Q: The target is a DUF4878 domain-containing protein from Nocardia. Target sequence: MNRTNRALHALVTVSLPVLVLSGCGGTDAEAGKAGEPTESALRAEATKMTDALADHDYAAAYRFRSARCKLTLNEDDYVASMAQLYDGRDLKSKPARITVTTSGSTGTVTVEHSDARAGQDDTKPKTWTFIDGQWRFDNC
The binder is a nanobody, numbered sequentially along its chain. Starting sequence: EVQLVESGGGLVQTGDSLRLSCAASGSISGAIAMAWFRQAPGKQRELVARVRTDGSTEYADFAKVRFTISRDTAKQTVYLQMSSLRPEDTAVYYCAVITIFGAYWGQGTQVTVSS

Here is the predicted structure of the unmutated complex.
Amino acid sequence: MNRTNRALHALVTVSLPVLVLSGCGGTDAEAGKAGEPTESALRAEATKMTDALADHDYAAAYRFRSARCKLTLNEDDYVASMAQLYDGRDLKSKPARITVTTSGSTGTVTVEHSDARAGQDDTKPKTWTFIDGQWRFDNC
Amino acid sequence: EVQLVESGGGLVQTGDSLRLSCAASGSISGAIAMAWFRQAPGKQRELVARVRTDGSTEYADFAKVRFTISRDTAKQTVYLQMSSLRPEDTAVYYCAVITIFGAYWGQGTQVTVSS
């Protein structure tokens, strides 16, 4: 490139924003980690709750509910009702499809199973809320 | 879609009785329970009573003696009979239809108990 092209050069060095390409590292680390309402954090919590339901560990799944959702539905009633929906299903042979979106401290999660009884499921998006540093199931 | 309409609230005196009603429109076949909650100014919403689909009931401690929840299944209606009312029972009372994945809420009815 000629020296005339150099004038534009000054700008070029700026293109060190190349590091932008590694932006997969820097910004992620700051924006999306511990105690932050990130999509990856919501996906992780929703996956844990979904896995608990697939294991028929309804007490474990109940612990993901927000305090206000626990007021509307106590653990015993939750366990009994979830048992009616999930007992006898094989939800571990094929993982559920989990779709997650976030907007600030609010998120939505959709869980889709593919077993023979999946047609009975409520697949409407469910609200989760980031409360005291943790995503909670808050659809109540 | 389910809609809930509460009625029966109002201004009463200490010691009075009051009966709240809540009728659900639409299908509630997915319901686990129908319930009454209340919220006093500056306080968190709290359970008063619930009646499950099998007819069993649950009461908050403050309600166990003085309040009775009942249900007319054919009318999809839940009632709260409140007796021996006290000023601390003053609140907005909310009807709810509880499902496993959420709840439907009424708009609330004001109960005010004067001394």
């Amino acid at each position: 490139m000629n020296r005339t092209n150099r004038a534009l050069h000054a700008l070029v060095t700026v293109s060190l924003p190349v590091l932008v390409l590694s932006g997969c590292g820097g910004t992620d680390a700051e924006a999306g980690k511990a105690g932050e309402p990130t999509e990856s954090a919501l996906r992780a919590e929703a996956t844990k709750m979904t896995d608990a339901l697939a294991d028929h560990d309804y007490a474990a799944a109940y612990r993901f509910r927000s305090a206000r959702c626990k007021l509307t539905l106590n653990e015993d009633d939750y366990v009994a009702s979830m048992a009616q929906l999930y007992d006898g299903r094989d939800l571990k042979s094929k993982p559920a499809r989990i779709t997650v979106t976030t907007s600030g401290s609010t998120g939505t999660v959709t869980v889709e199973h593919s077993d023979a009884r999946a047609g009975q499921d409520d697949t409407k998006p469910k609200t989760w809320t980031f409360i005291d540093g943790q995503w909670r199931f808050d659809n109540c | 879609e389910v809609q809930l309409v509460e009625s029966g609230g109002g201004l009463v005196q200490t010691g009075d009785s009051l009966r709240l009603s809540c009728a659900a429109s639409g299908s509630i076949s997915g319901a686990i329970a129908m319930a009454w909650f209340r919220q006093a100014p500056g306080k968190q919403r709290e359970l008063v009573a619930r009646v499950r689909t099998d007819g069993s009931t649950e009461y908050a401690d403050f309600a166990k003696v003085r309040f009775t929840i009942s249900r007319d299944t054919a009318k999809q209606t839940v009632y709260l009979q409140m007796s021996s009312l006290r000023p601390e029972d003053t609140a907005v009372y909310y009807c709810a239809v509880i499902t496993i994945f959420g709840a439907y809420w009424g708009q609330g009815t004001q109960v005010t108990v004067s001394s």
Both the structures and the verdicts on binding here are computed predictions; nothing has been measured. Take the variant R52K/F101H first. What do the old residues do, and what happens?

A: R52, in CDR2, lies against the target's D77 and forms a salt bridge with it. F101, in CDR3, rests on L85, D122 and K126 of the target, while its backbone hydrogen-bonds N139. The double mutation is predicted to diminish binding greatly. K52 keeps the salt bridge, and H101 keeps everything except L85. Histidine is smaller and more polar than phenylalanine, which may weaken the greasy contact, but the pair can't be separated.

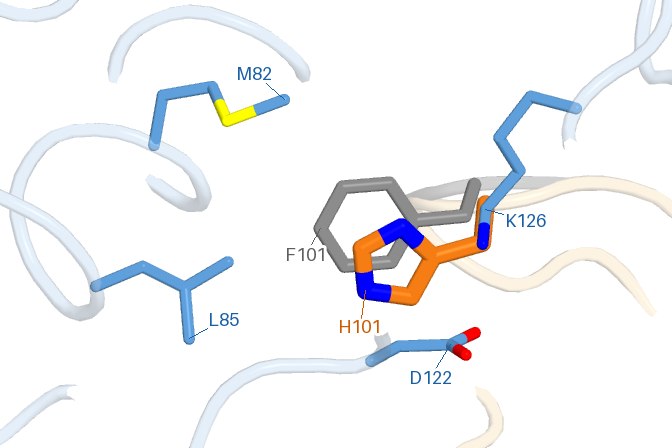
F101H, with the old side chain in gray, the new one in orange and the target's M82, L85, D122 and K126 in blue. Throughout, dashed lines are the polar contacts of just the one model drawn; the discussion ignores those that don't recur across predictions.

Q: Next, R52D/I98L on the same starting design?

A: R52 is the partner of the target's D77, and I98, in CDR3, sits on the target's T72 and L73. This variant is also predicted to diminish binding greatly, and neither new residue is placed with confidence. D52 would put a negative charge where a positive one met D77, so repulsion is a likely cause. What L98 contributes is unclear.

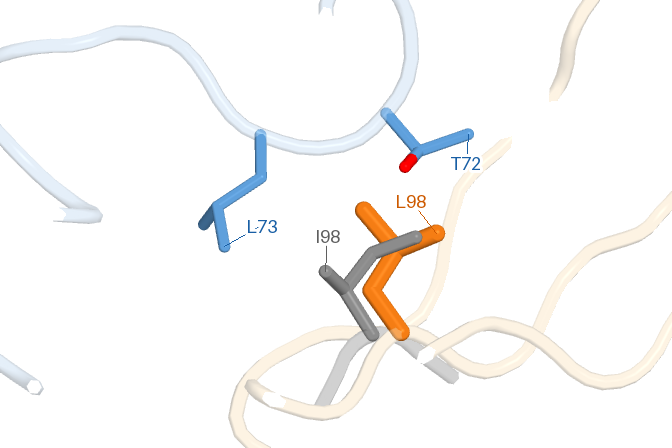
I98L beside the target's T72 and L73.

Q: And I100W/G102A, both in CDR3?

A: I100 nestles among Y78, S81, M82 and L85 of the target. G102 only grazes N139 and C140. Together, the mutations are predicted to diminish binding, plainly but not drastically. W100 keeps M82 and L85, loses Y78 and S81, and gains a backbone hydrogen bond to the target's R65. A102 touches just what G102 did. Tryptophan may simply be too large for the spot I100 fills.

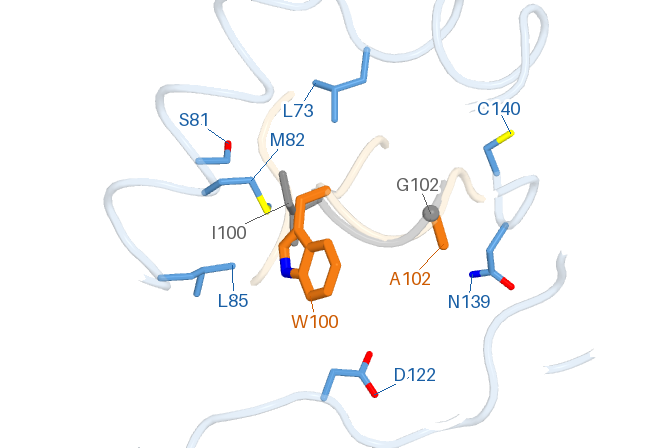
I100W and G102A, with the target's L73, S81, M82, L85, D122, N139 and C140.

Q: What about R52Q/G102V?

A: Here the D77 salt bridge is at stake again, along with the glycine that skims N139 and C140. The variant is predicted to diminish binding by a wide margin, with no reliable placement for either new side chain. Glutamine is polar but uncharged, so it can't replace the salt bridge, a probable part of the loss. V102 also adds bulk, and its share is unknown.

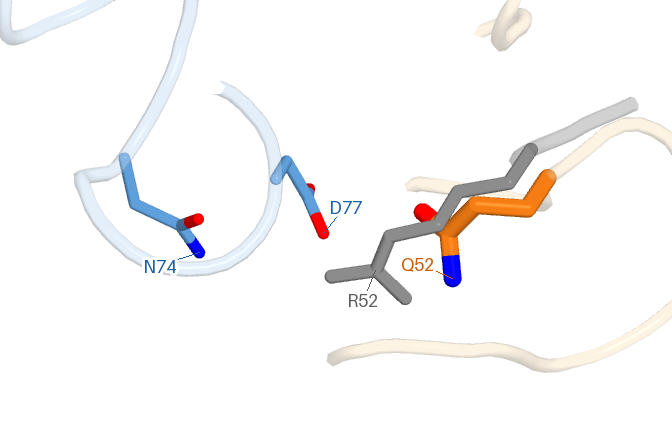
R52Q, with the target's N74 and D77.

Q: Now F101W/G102D?

A: F101 covers L85, D122 and K126, with its backbone bonded to N139; G102 makes only slight contact. This variant is predicted to boost binding and becomes the current lead. W101 keeps D122, K126 and the backbone bond, gives up L85, and reaches the target's M82, Y86 and F137. D102 hydrogen-bonds N139, though it sits near the like-charged D122. The neighboring A103 now touches C140. The larger aromatic surface of tryptophan probably helps, but D102 arrived with it.

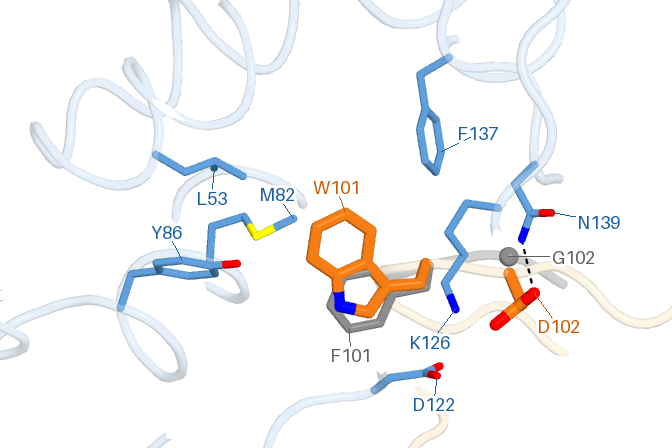
F101W and G102D, with the target's L53, M82, Y86, D122, K126, F137 and N139.

Q: With W101 and D102 in place, what does I98L/I100S do?

A: I98 rests on T72 and L73, and I100 on Y78, S81, M82 and L85. Binding is predicted to stay about the same, so the current lead stands. L98 merely brushes T72. S100 keeps M82 and hydrogen-bonds S81 but loses Y78 and L85. Elsewhere, W101 reaches L53 and D102 pairs with the positive K126. Those gains may offset the lost greasy contact.

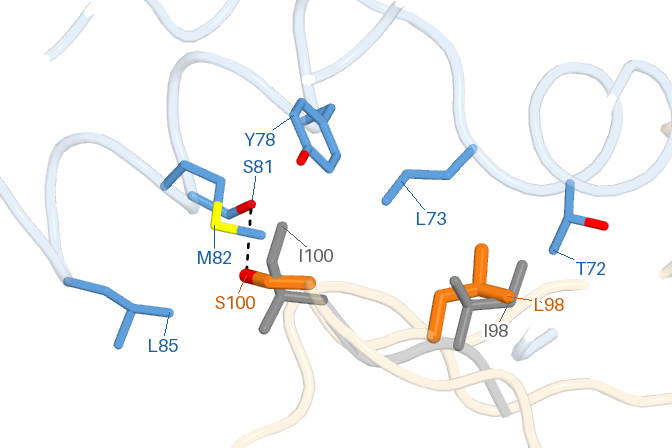
I100S and I98L, with the target's T72, L73, Y78, S81, M82 and L85.

Q: R52Y/I98Y?

A: That replaces the arginine paired with D77 and the isoleucine on T72 and L73, both with tyrosine. It is predicted to diminish binding severely, and the model can't settle either tyrosine. Tyrosine has no positive charge to offer D77, which could account for much of this. Whether Y98 is also harmful can't be told from the pair.

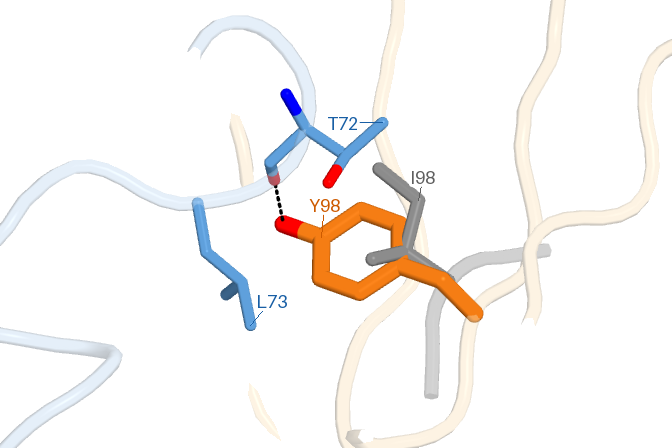
I98Y, with the target's T72 and L73.

Q: I98V/I100P?

A: The same two isoleucines are in play, one on T72 and L73, the other on Y78, S81, M82 and L85. This time the variant is predicted to boost binding, and V98 and P100 join the current lead. V98 holds L73, while P100 holds S81, M82 and L85. W101 also gains L53, and D102 forms a salt bridge with K126. Both new side chains are compact and nonpolar, which seems to suit this surface, though neither can be credited alone.

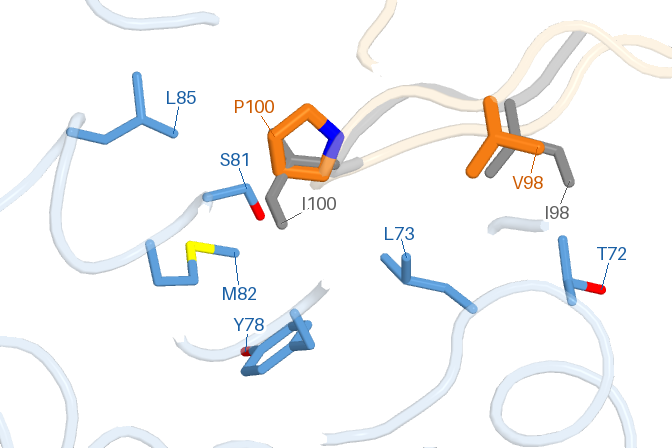
I100P and I98V, with the target's T72, L73, Y78, S81, M82 and L85.

Q: Then P100L/D102Y?

A: P100 touches S81, M82 and L85. D102 pairs with K126 and hydrogen-bonds N139, despite having D122 close by. The variant is predicted to diminish binding. L100 swaps L85 for Y78. Y102 hydrogen-bonds D122 but loses the links to K126 and N139, and W101 drops L53 and Y86. Tyrosine lacks the charge needed for a salt bridge with K126, one plausible reason among several changes.

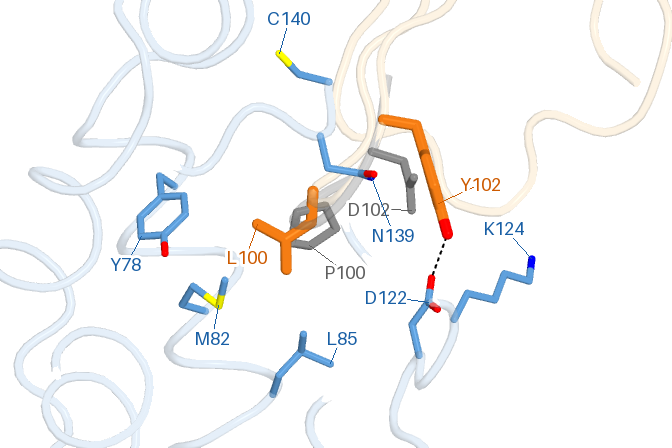
P100L and D102Y, with the target's Y78, M82, L85, D122, K124, N139 and C140.

Q: P100L again, but with W101F?

A: W101 now spans L53, M82, Y86, K126 and F137, with its backbone bonded to N139; P100 is as before. This too is predicted to diminish binding. L100 keeps all of the proline's contacts and adds Y78, whereas F101 loses L53 and Y86. The smaller aromatic ring is the likelier weakness, though the variant doesn't isolate it.

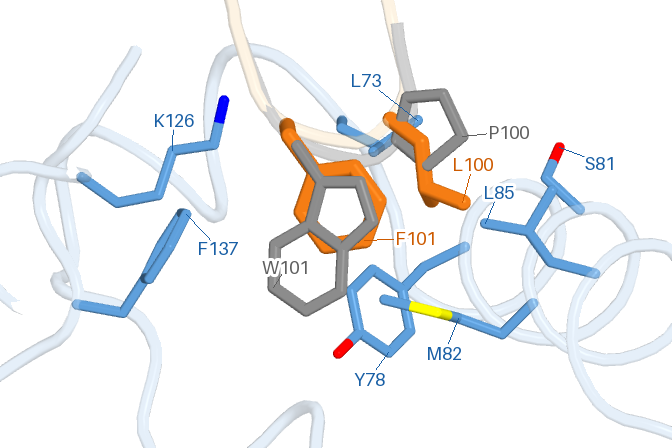
W101F and P100L, with the target's L73, Y78, S81, M82, L85, K126 and F137.

Q: I32N/D102Y?

A: I32, in CDR1, sits against L73 and S81, and D102 holds K126 and N139. The pair is predicted to diminish binding. N32 hydrogen-bonds S81 but loses L73, as might be expected when a polar side chain replaces a greasy one. Y102 contacts D122, K124 and K126, without the salt bridge or the N139 bond. Either mutation could be responsible.

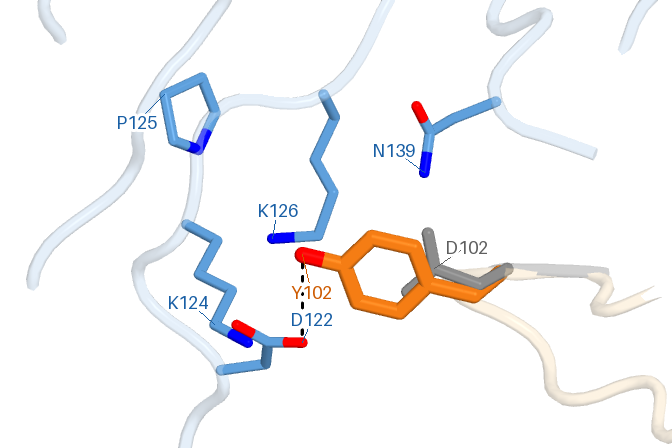
D102Y, with the target's D122, K124, P125, K126 and N139.

Q: D102E/A103W?

A: D102 has the same partners, and A103 touches C140. Binding is predicted to diminish greatly. E102 stays near D122 and pairs with both K124 and K126, so charge pairing isn't what is missing. W103 adds T72 to C140, yet contacts made by F37, E58 and V98 disappear. The bulk of tryptophan may disturb its surroundings, but that is only an inference.

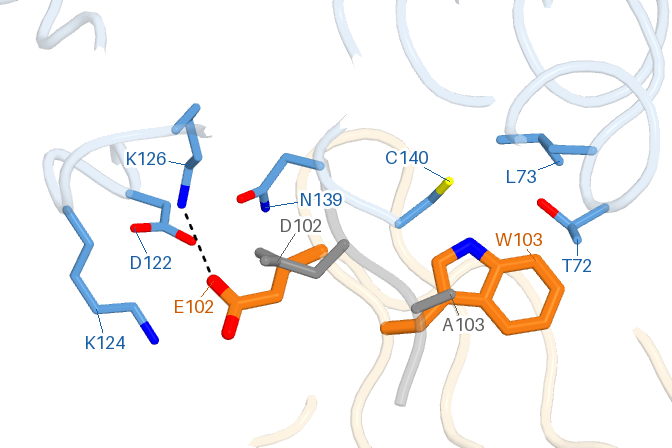
D102E and A103W, with the target's T72, L73, D122, K124, K126, N139 and C140.

Q: R50K/T99K?

A: The side chain of R50, in CDR2, hydrogen-bonds the backbone of the target's T72. T99, in CDR3, just meets L73. The variant is predicted to boost binding, and both lysines enter the current lead. K50 forms a salt bridge with D77, joining R52 there, and W101 gains M49. P100 loses M82, and D102 loses its salt bridge with K126. K99 touches no more than T99 did, so the new charge pairing at K50 is the more visible gain, not a proven cause.

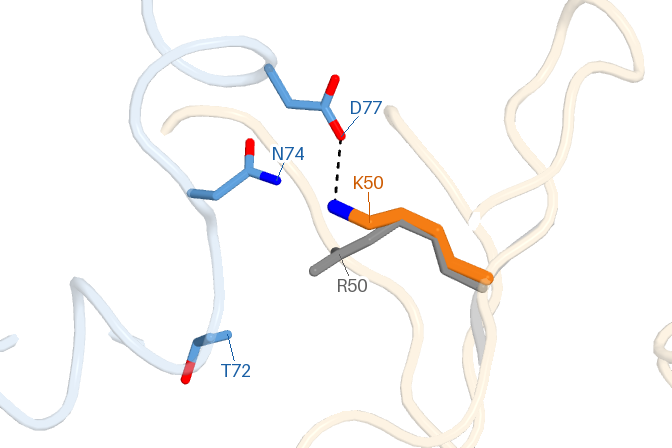
R50K, with the target's T72, N74 and D77.

Q: R52Q/P100A?

A: R52 still pairs with D77, and P100 now touches S81 and L85. This variant is predicted to diminish binding greatly. Q52 hardly meets D77 and has no charge to hold it. A100 gains M82 and a backbone hydrogen bond to R65 but loses S81 and L85. The lost salt bridge is a reasonable suspect, with the smaller alanine perhaps adding to it.

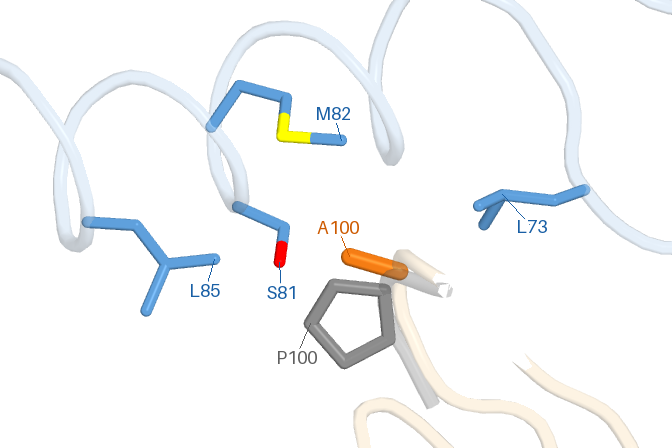
P100A, with the target's L73, S81, M82 and L85.

Q: K50R/D102K?

A: K50 holds D77, while D102 now only skims N139 and C140. The variant is predicted to diminish binding. R50 returns to the backbone of T72 and gives up the D77 salt bridge. K102 makes the same faint contacts as D102, but W101 loses M49 and A103 loses C140. At position 50, arginine's positive charge alone evidently doesn't secure the pairing.

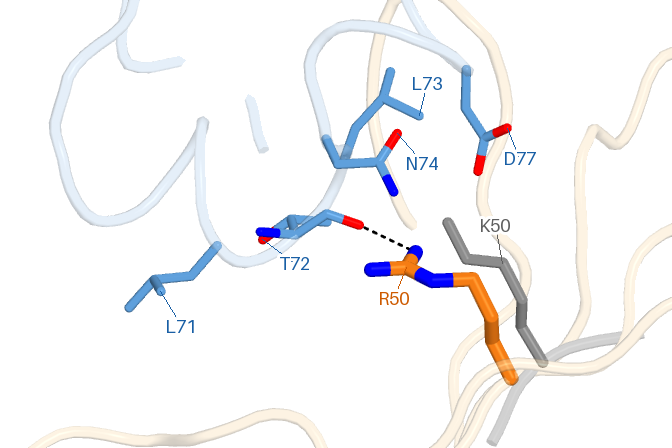
K50R, with the target's L71, T72, L73, N74 and D77.

Q: K50N/A103W?

A: K50's salt bridge with D77 and A103's contact with C140 are the two at issue. Binding is predicted to diminish greatly. N50, which is uncharged, only skims L71 and T72. W103 touches T72 and C140. R52 also loses D77, and E58 loses its hydrogen bond to N74. Losing positive charge near D77 fits the result, though W103 may share the blame.

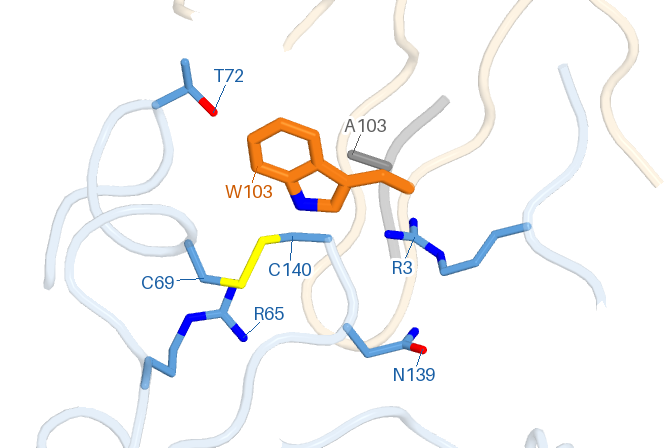
A103W, with the target's R3, R65, C69, T72, N139 and C140.

Q: Which design leads after all these, and what does it carry?

A: The lead is the starting nanobody with R50K, I98V, T99K, I100P, F101W and G102D. It is predicted to bind far better than the start, with a confidently modelled interface. Final sequence: EVQLVESGGGLVQTGDSLRLSCAASGSISGAIAMAWFRQAPGKQRELVAKVRTDGSTEYADFAKVRFTISRDTAKQTVYLQMSSLRPEDTAVYYCAVVKPWDAYWGQGTQVTVSS

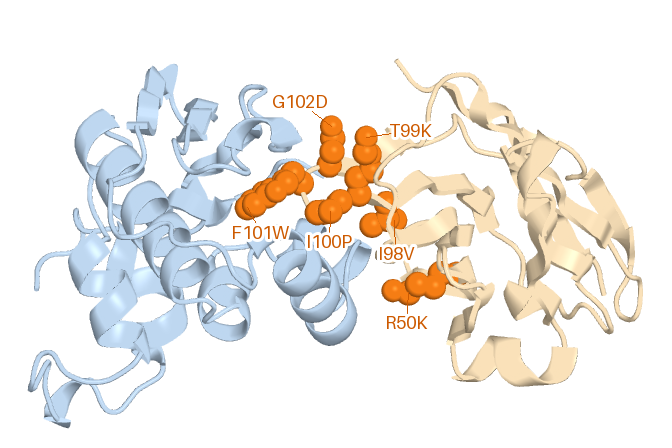
The whole final complex, with the target in pale blue, the binder in pale orange and the changed side chains as orange spheres.

Q: So what does this target want from a binder?

A: The predictions favor positive charge facing D77. R52 is the steadiest case: every variant that replaces it is predicted to be far weaker, even with lysine, although each carries a second mutation. At 50, lysine looks best; arginine and asparagine both lose the salt bridge.

They also favor a broad aromatic at 101. Tryptophan spans M49, L53, M82, Y86, K126 and F137, and the variants with phenylalanine or histidine there fare worse than their leads. Around it, compact nonpolar side chains suit 98 and 100, where valine and proline arrived together. Serine at 100 came out even alongside L98, so that site has some tolerance. I32 is worth keeping against L73 and S81, on the evidence of a single paired test.

Position 102 is less certain. Aspartate came in with W101, and the variants with tyrosine, glutamate or lysine there all fall short, yet its own contacts shift from lead to lead. At 103, small alanine is the safer choice, since both variants with tryptophan are predicted to be much weaker.

What to avoid, then, is negative or uncharged side chains at 52, loss of the lysine at 50, a smaller ring at 101, and bulk at 103. Since every variant changes two positions, these are leanings rather than rules.